The target was a DinB family protein from Actinomycetes, with the sequence: MVPGFDEADRPALLAALEYQRASVRSIVDGLSEEDWHTSVVPSGWTPAGLVTHLGGAERHWTCDVILADDPGHPFDEDFGDEPYDPDAPFVIDWASSKVLTYYRDQARQTDQMLAVTALDAAPRGRHGTAAGDQPMSVREIVLHLIEETAAHSGHLEIARELLDGKTRLGLR

The starting design was a minibinder of 81 residues, with the sequence: MVDFEKFRKELEKAFDDPDHVIELAVLRREFIKENGLEKFVYEINDEYYGILKYYHEKGDMREHRDEIVSELIELFEKFVS

This is the structural model for those sequences.
Amino acid sequence: MVPGFDEADRPALLAALEYQRASVRSIVDGLSEEDWHTSVVPSGWTPAGLVTHLGGAERHWTCDVILADDPGHPFDEDFGDEPYDPDAPFVIDWASSKVLTYYRDQARQTDQMLAVTALDAAPRGRHGTAAGDQPMSVREIVLHLIEETAAHSGHLEIARELLDGKTRLGLR
Amino acid sequence: MVDFEKFRKELEKAFDDPDHVIELAVLRREFIKENGLEKFVYEINDEYYGILKYYHEKGDMREHRDEIVSELIELFEKFVS
């Protein structure tokens, strides 16, 4: 048996995920508490809601999908009791430091699990519509996390510029 | 309280699964949930994945099943005592 994982793409995939997470953190760095909770779009999402959602996405894909069970997070009682509404905007009434702690904790959990999990492993749980979805490997879940984090990084970049004029785009 | 002889058997059985790392992670999370240990989840994860990473770097973890299971039991005993 050859030791470790024979996965030539692992370093690139993990680096891409961390790059997107670092982009998110850089974009919101220095944002005022007021602006963390201010929406610049009619749908109503806020930076605090969106960053917390990104932590929740990492938690969902690792816990609910890969592991088919979720032991929880110390902050869970602070999310409130409202039923999930997929059309509700991403908002949360948390101080920015708490949002960033939650995001960091979930990202750390993802990294720890991936360090010992083969990218070709089959998840134990499922996501979305079970009958219509193709089987996903852990690799495909990492790719999804990269895509989702990158898309929301773009949303945050636009919101940041509208809120206080700061940009992280290299073309500006 | 916690039936560690039952839990040990579950951990040992996980190594029969081709996806044993995932099965072990599920058992860890079920244990945390069943015992109300959610506030310690990140301390538990640090030690848990440290144990797995150590043996993973030595080769096929299944060749170290008894050692891993013993170390995992010791870890979880610490958090319920």

The site combined a helical face of the target, from D105 to V116, with L67, the stretch from D69 to P74, and loop residues including G4, F5, T117 and R124. The binder's second helix lay against target L67, D69, P71 and R124, while its third ran along the helical face toward G4 and F5. All structures were computed, and whether a swap strengthened or weakened binding was likewise a prediction, never checked by experiment. Each mutant was compared with the parent sequence, meaning the best design at that point.

The first mutant, E38Y, altered a binder loop residue that only grazed target P71. Predicted binding was weaker. The mutant could not be placed on the target with confidence, so no contacts were available to explain the loss.

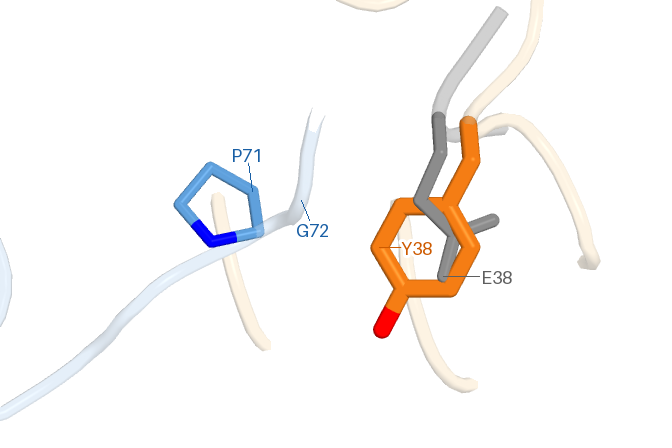
E38Y beside target P71 and G72, with the old side chain in gray, the new one in orange and target residues in blue. In every panel, a dashed line is a polar contact in that particular model; only those that persist from model to model count as bonds in the text.

N45Y replaced an asparagine on the third helix that lay lightly against target Q109 and Q112. This swap was predicted to diminish binding. No reliable pose emerged, though a tyrosine ring may have been too large for the space between the helices.

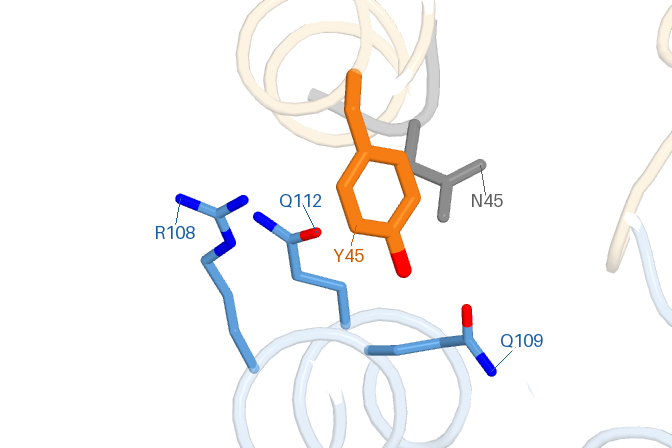
N45Y with target R108, Q109 and Q112.

Y42R and Y49R were made together on the third helix. Binder Y42 had rested on target H73, P74 and D105 and hydrogen bonded to Q106, while Y49 had covered target Q112, M113 and V116. The double mutant was less likely to bind, by the model, and its placement was uncertain. Trading broad rings for flexible, charged chains probably cost packing, but neither swap could be blamed separately.

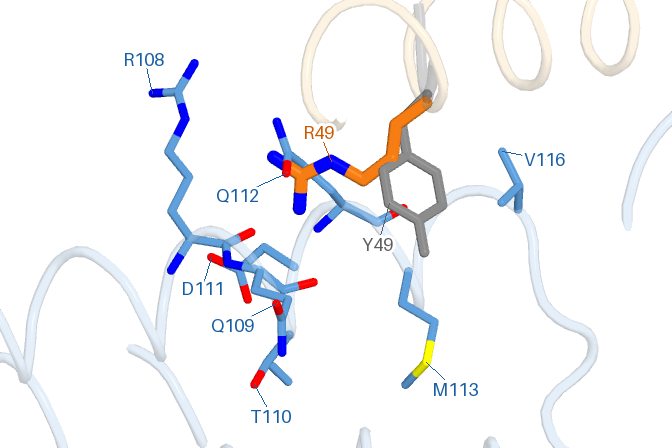
Y49R, with the mutant laid onto the parent's pose, near target R108 to M113 and V116.

V26A shortened a second-helix valine that touched target R124. Predicted affinity was essentially unchanged, and the parent sequence was retained. The alanine made no lasting contact and binder A25 lost its contact with target L67, suggesting that neither interaction contributed much in this background.

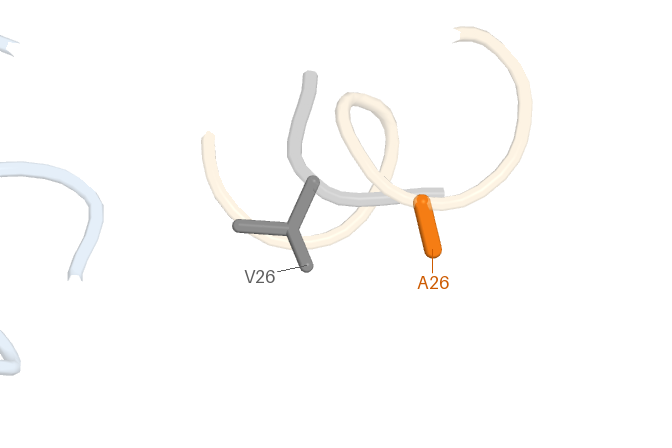
V26A, with the parent laid onto the mutant's pose and no target residue close enough to draw.

L52Y enlarged a third-helix leucine that sat against target V116. The result was a predicted loss. Without a trustworthy pose the cause remained open, although a longer side chain with a polar tip might fit poorly against a small nonpolar valine.

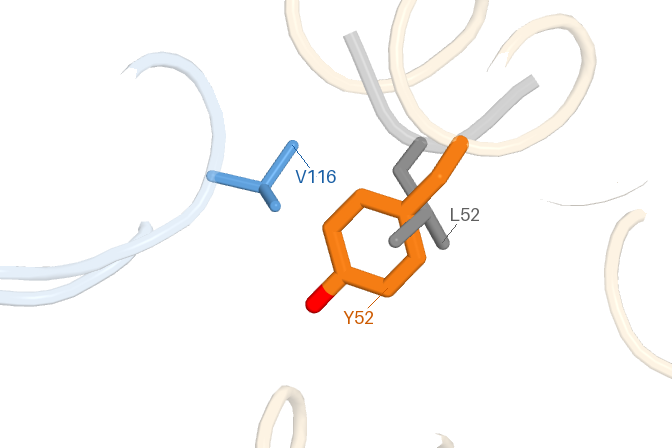
L52Y beside target V116.

Further along that helix, H56I replaced a histidine in contact with target G4 and F5. Predicted binding stayed about the same, and the swap was not kept. The isoleucine met target F5 and V116, while binder I32 lost contact with target P71. A nonpolar side chain apparently served this patch about as well as histidine.

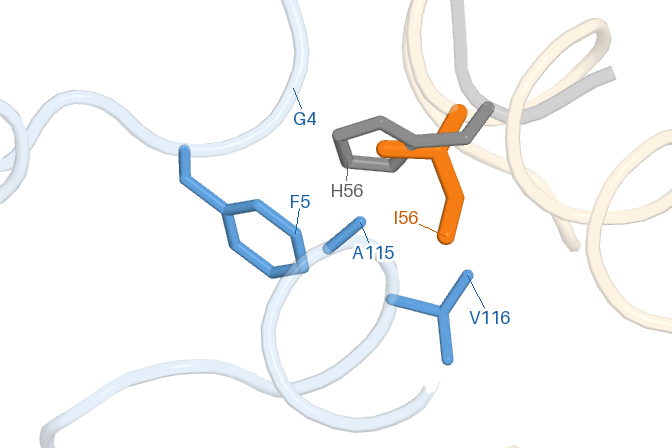
H56I among target G4, F5, A115 and V116.

E38H put histidine in place of the loop glutamate at the edge of target P71. There was no appreciable predicted gain or loss, so the parent sequence stood. The histidine also only brushed the proline, consistent with an exchange of one marginal contact for another, and binder H56 lost its contact with target F5.

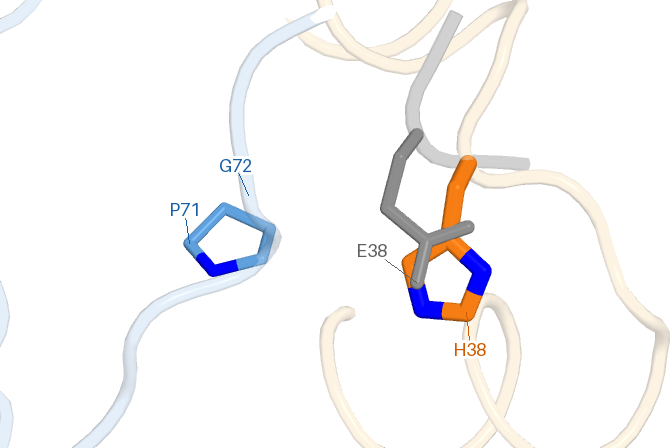
E38H near target P71 and G72.

R29N exchanged a second-helix arginine that lay against target D69. Predicted affinity rose sharply, and this mutant became the parent sequence. The asparagine settled against target P71, as did binder K33, and binder K39 gained a salt bridge to target E77. Although arginine beside aspartate looks favorable by charge, the starting pair had shown only packing. The shorter, neutral side chain probably let the helix sit more closely against this target loop.

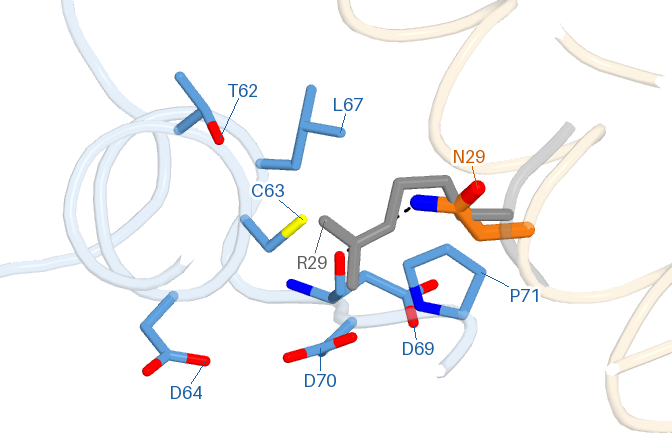
R29N with target T62, C63, D64, L67, D69, D70 and P71.

L27A trimmed a second-helix leucine that had no persistent contact with the target. The swap was predicted to boost binding and was carried forward with R29N. The alanine did not engage the target either, but binder V21 now reached target T117 and binder E23 packed against target R124. The effect was presumably indirect, perhaps a small adjustment in how the helix sat.

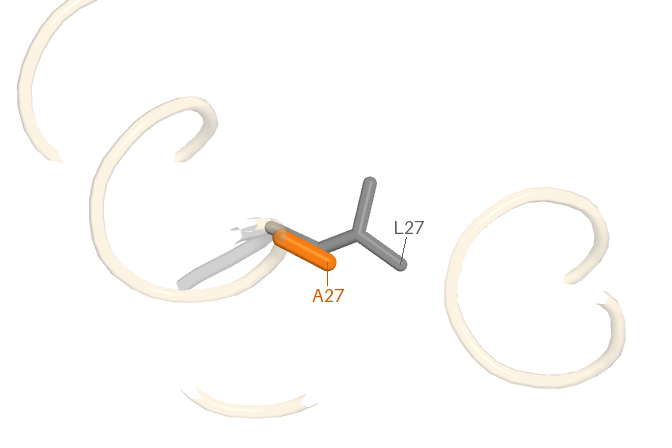
L27A, with no target residue near enough to be shown.

N29D placed a charge on the binder asparagine, which in the current parent touched target P71 and hydrogen bonded to the backbone of D69. Predicted binding was much weaker. The aspartate still met the proline, but the hydrogen bond was gone and its charge lay close to that of target D69. Binder E30 no longer sat near that same residue, and binder V21 lost target T117. Because the two side chains are nearly the same size, the likely causes were repulsion and the loss of the amide, which can donate a hydrogen bond where a carboxylate cannot.

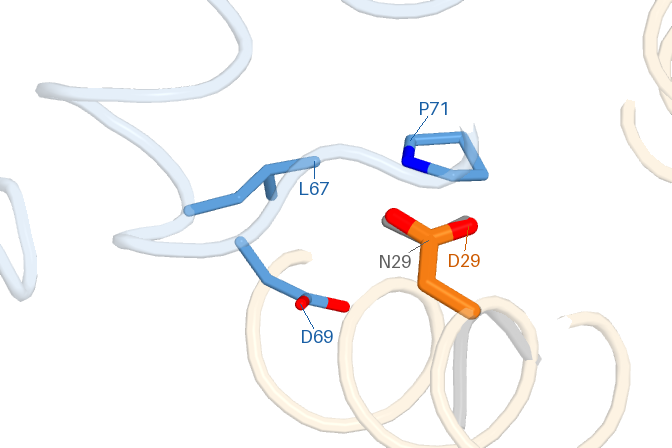
N29D with target L67, D69 and P71.

E38D and E57K jointly changed two binder glutamates, which had skimmed target P71 and P3, respectively. Predicted affinity fell. Both new side chains remained just as peripheral, so the contacts did not explain the loss or assign it to either swap.

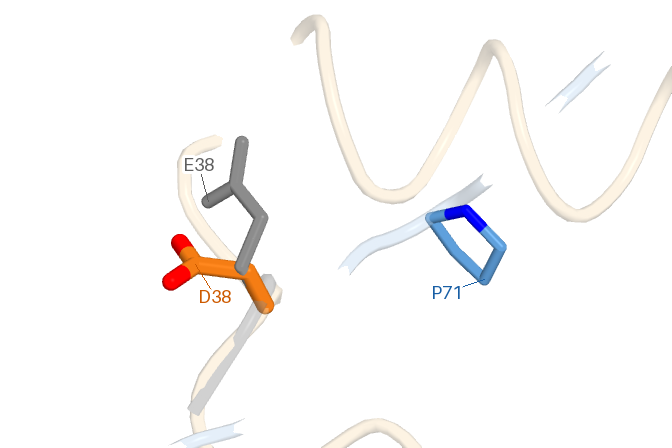
E38D beside target P71.

Y49L substituted leucine for the binder tyrosine spanning target Q112, M113 and V116. A large predicted loss followed. Leucine kept only Q112, binder N45 lost a hydrogen bond to target Q109, and binder V21 parted from target T117, although binder V26 gained contact with target D69. Hydrophobic character alone seemed insufficient here, probably because leucine lacked the reach and flat surface of the ring.

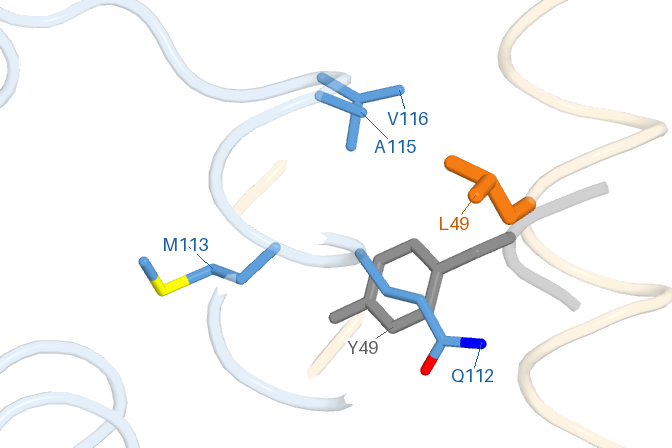
Y49L facing target Q112, M113, A115 and V116.

E57D shortened the third-helix glutamate that scarcely reached target P3. By the model, the mutant was about as likely to bind as the parent sequence, which was retained. The aspartate had no stable partner, binder K53 gained contact with target A115 and V116, and binder H56 lost target F5. These small shifts may have offset one another.

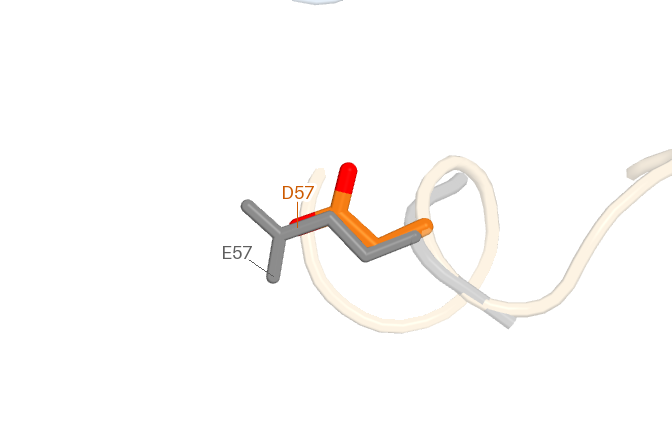
E57D, with no target residue within drawing distance.

Y49Q put a polar amide in place of the binder ring lying over target Q112, M113 and V116. This mutant was far less likely to bind, by the model. The glutamine touched Q112 and hydrogen bonded to its backbone, but contact with M113 and V116 was lost, as was that between binder V21 and target T117. Leucine had given up the same contacts, which suggested that covering this nonpolar patch mattered more than adding a hydrogen bond.

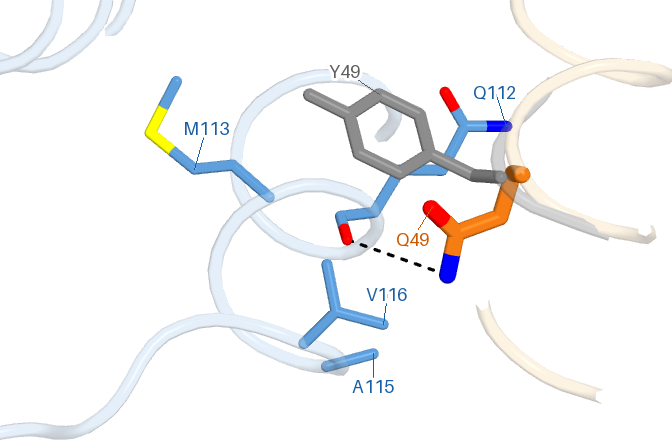
Y49Q facing target Q112, M113, A115 and V116.

Y42F was combined with K53I on the third helix. In the parent, Y42 touched target H73, D105 and Q109 and hydrogen bonded to Q106, while K53 made only glancing contact with target V116. Predicted affinity held roughly level, and neither swap was adopted. The phenylalanine lay against target H73, P74 and D105 without the hydrogen bond, and the isoleucine met target A115 and V116. The hydroxyl may have been dispensable, or the added packing may have masked its loss.

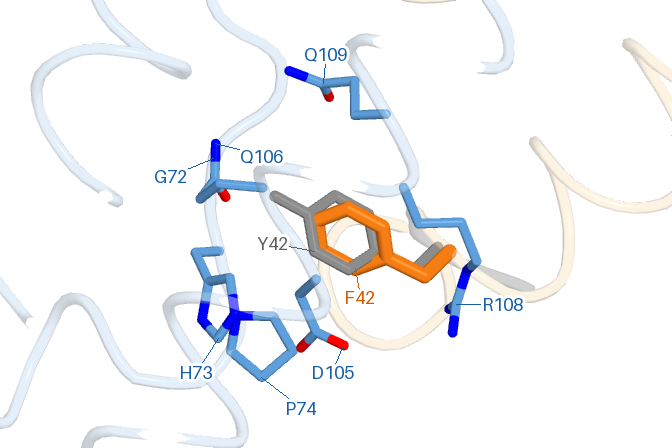
Y42F with target G72, H73, P74, D105, Q106, R108 and Q109.

V26I and E38Q together replaced the binder valine against target R124 and the loop glutamate bordering target P71. Predicted binding was stronger, and both swaps entered the parent sequence. The isoleucine rested on target D69 and the glutamine on target G72. Binder D17 and D19 formed salt bridges with target R124, and D19 also touched target A121, while binder E23 lost its packing against R124. Better charge pairing around that arginine plausibly contributed, but the gain could not be credited to either swap alone.

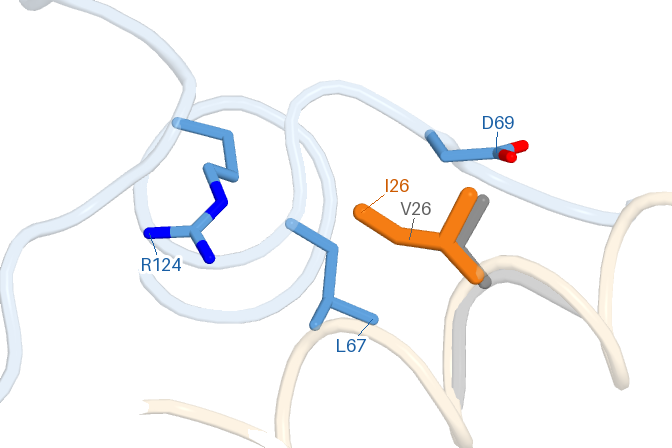
V26I with target L67, D69 and R124.

H56L changed the binder histidine, which by then contacted target G4, F5 and V116. The swap left predicted binding much as it was and was not carried forward. Leucine met the same residues, suggesting, as isoleucine had, that this position supplied packing with no particular need for histidine's polar ring.

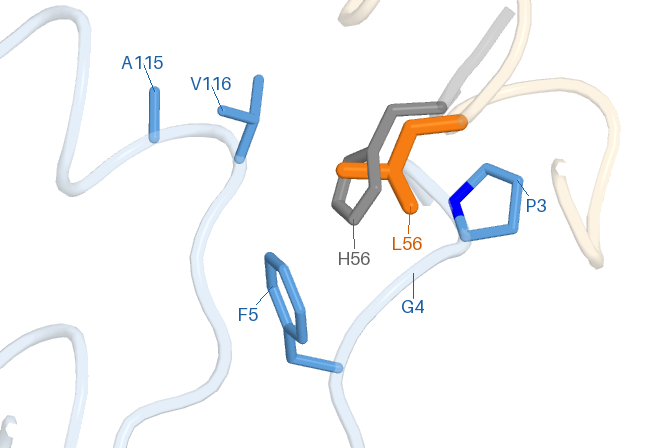
H56L among target P3, G4, F5, A115 and V116.

D19E lengthened a binder loop aspartate that touched target A121, hydrogen bonded to the backbone of A122 and formed a salt bridge with R124. Predicted affinity showed no clear change, so the aspartate stayed. The glutamate preserved the A121 contact and the hydrogen bond but only packed against R124. That particular salt bridge may have mattered little because other binder acids lay nearby.

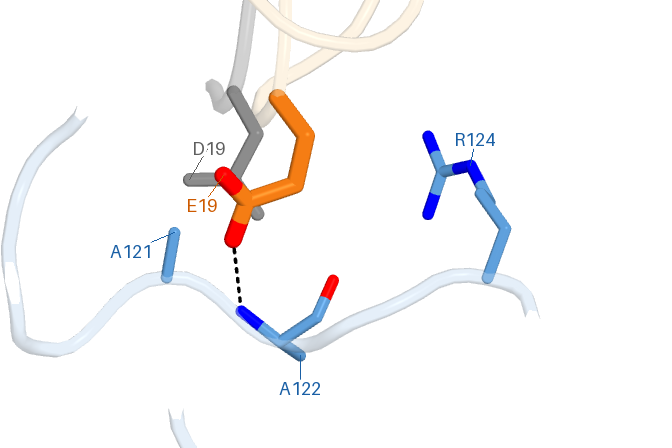
D19E with target A121, A122 and R124.

The best design overall carried V26I, L27A, R29N and E38Q. It had a confidently modelled interface and far stronger predicted binding than the starting design, and its sequence was: MVDFEKFRKELEKAFDDPDHVIELAIARNEFIKENGLQKFVYEINDEYYGILKYYHEKGDMREHRDEIVSELIELFEKFVS

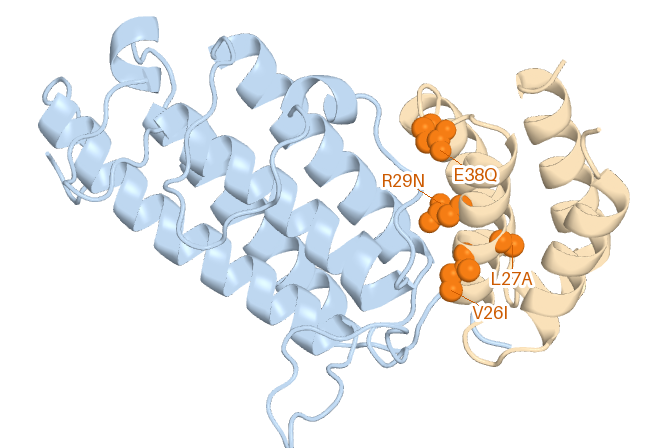
The whole final complex, with the target in pale blue, the binder in pale orange and the side chains that differ from the start as orange spheres.

Taken together, the predictions favored a binder that laid aromatic rings along the target's helical face. The clearest case was tyrosine at binder position 49, over target Q112, M113 and V116, where neither leucine nor glutamine could substitute. A ring at position 42, against target H73, P74 and D105, also appeared suitable, although that position was never changed alone. Beside these rings the predictions preferred asparagine at 45 and leucine at 52. Binder D46 paired with target R108 and Q112 in both the starting and final designs, but its contribution was untested.

At the target loop containing D69 and P71, the predictions favored a short, neutral hydrogen bond donor at binder position 29, where asparagine did far better than arginine or aspartate. They also favored alanine at 27, away from the interface, and the pairing of isoleucine at 26 with glutamine at 38, in a design where binder D17, D19 and E23 gathered around target R124. Position 56 tolerated aliphatic side chains, and positions 19 and 57 accepted either acid. The changes to avoid, by the model, were tyrosine at 38, 45 or 52, the combination of E38D with E57K, and above all a negative charge at 29 or loss of the ring at 49.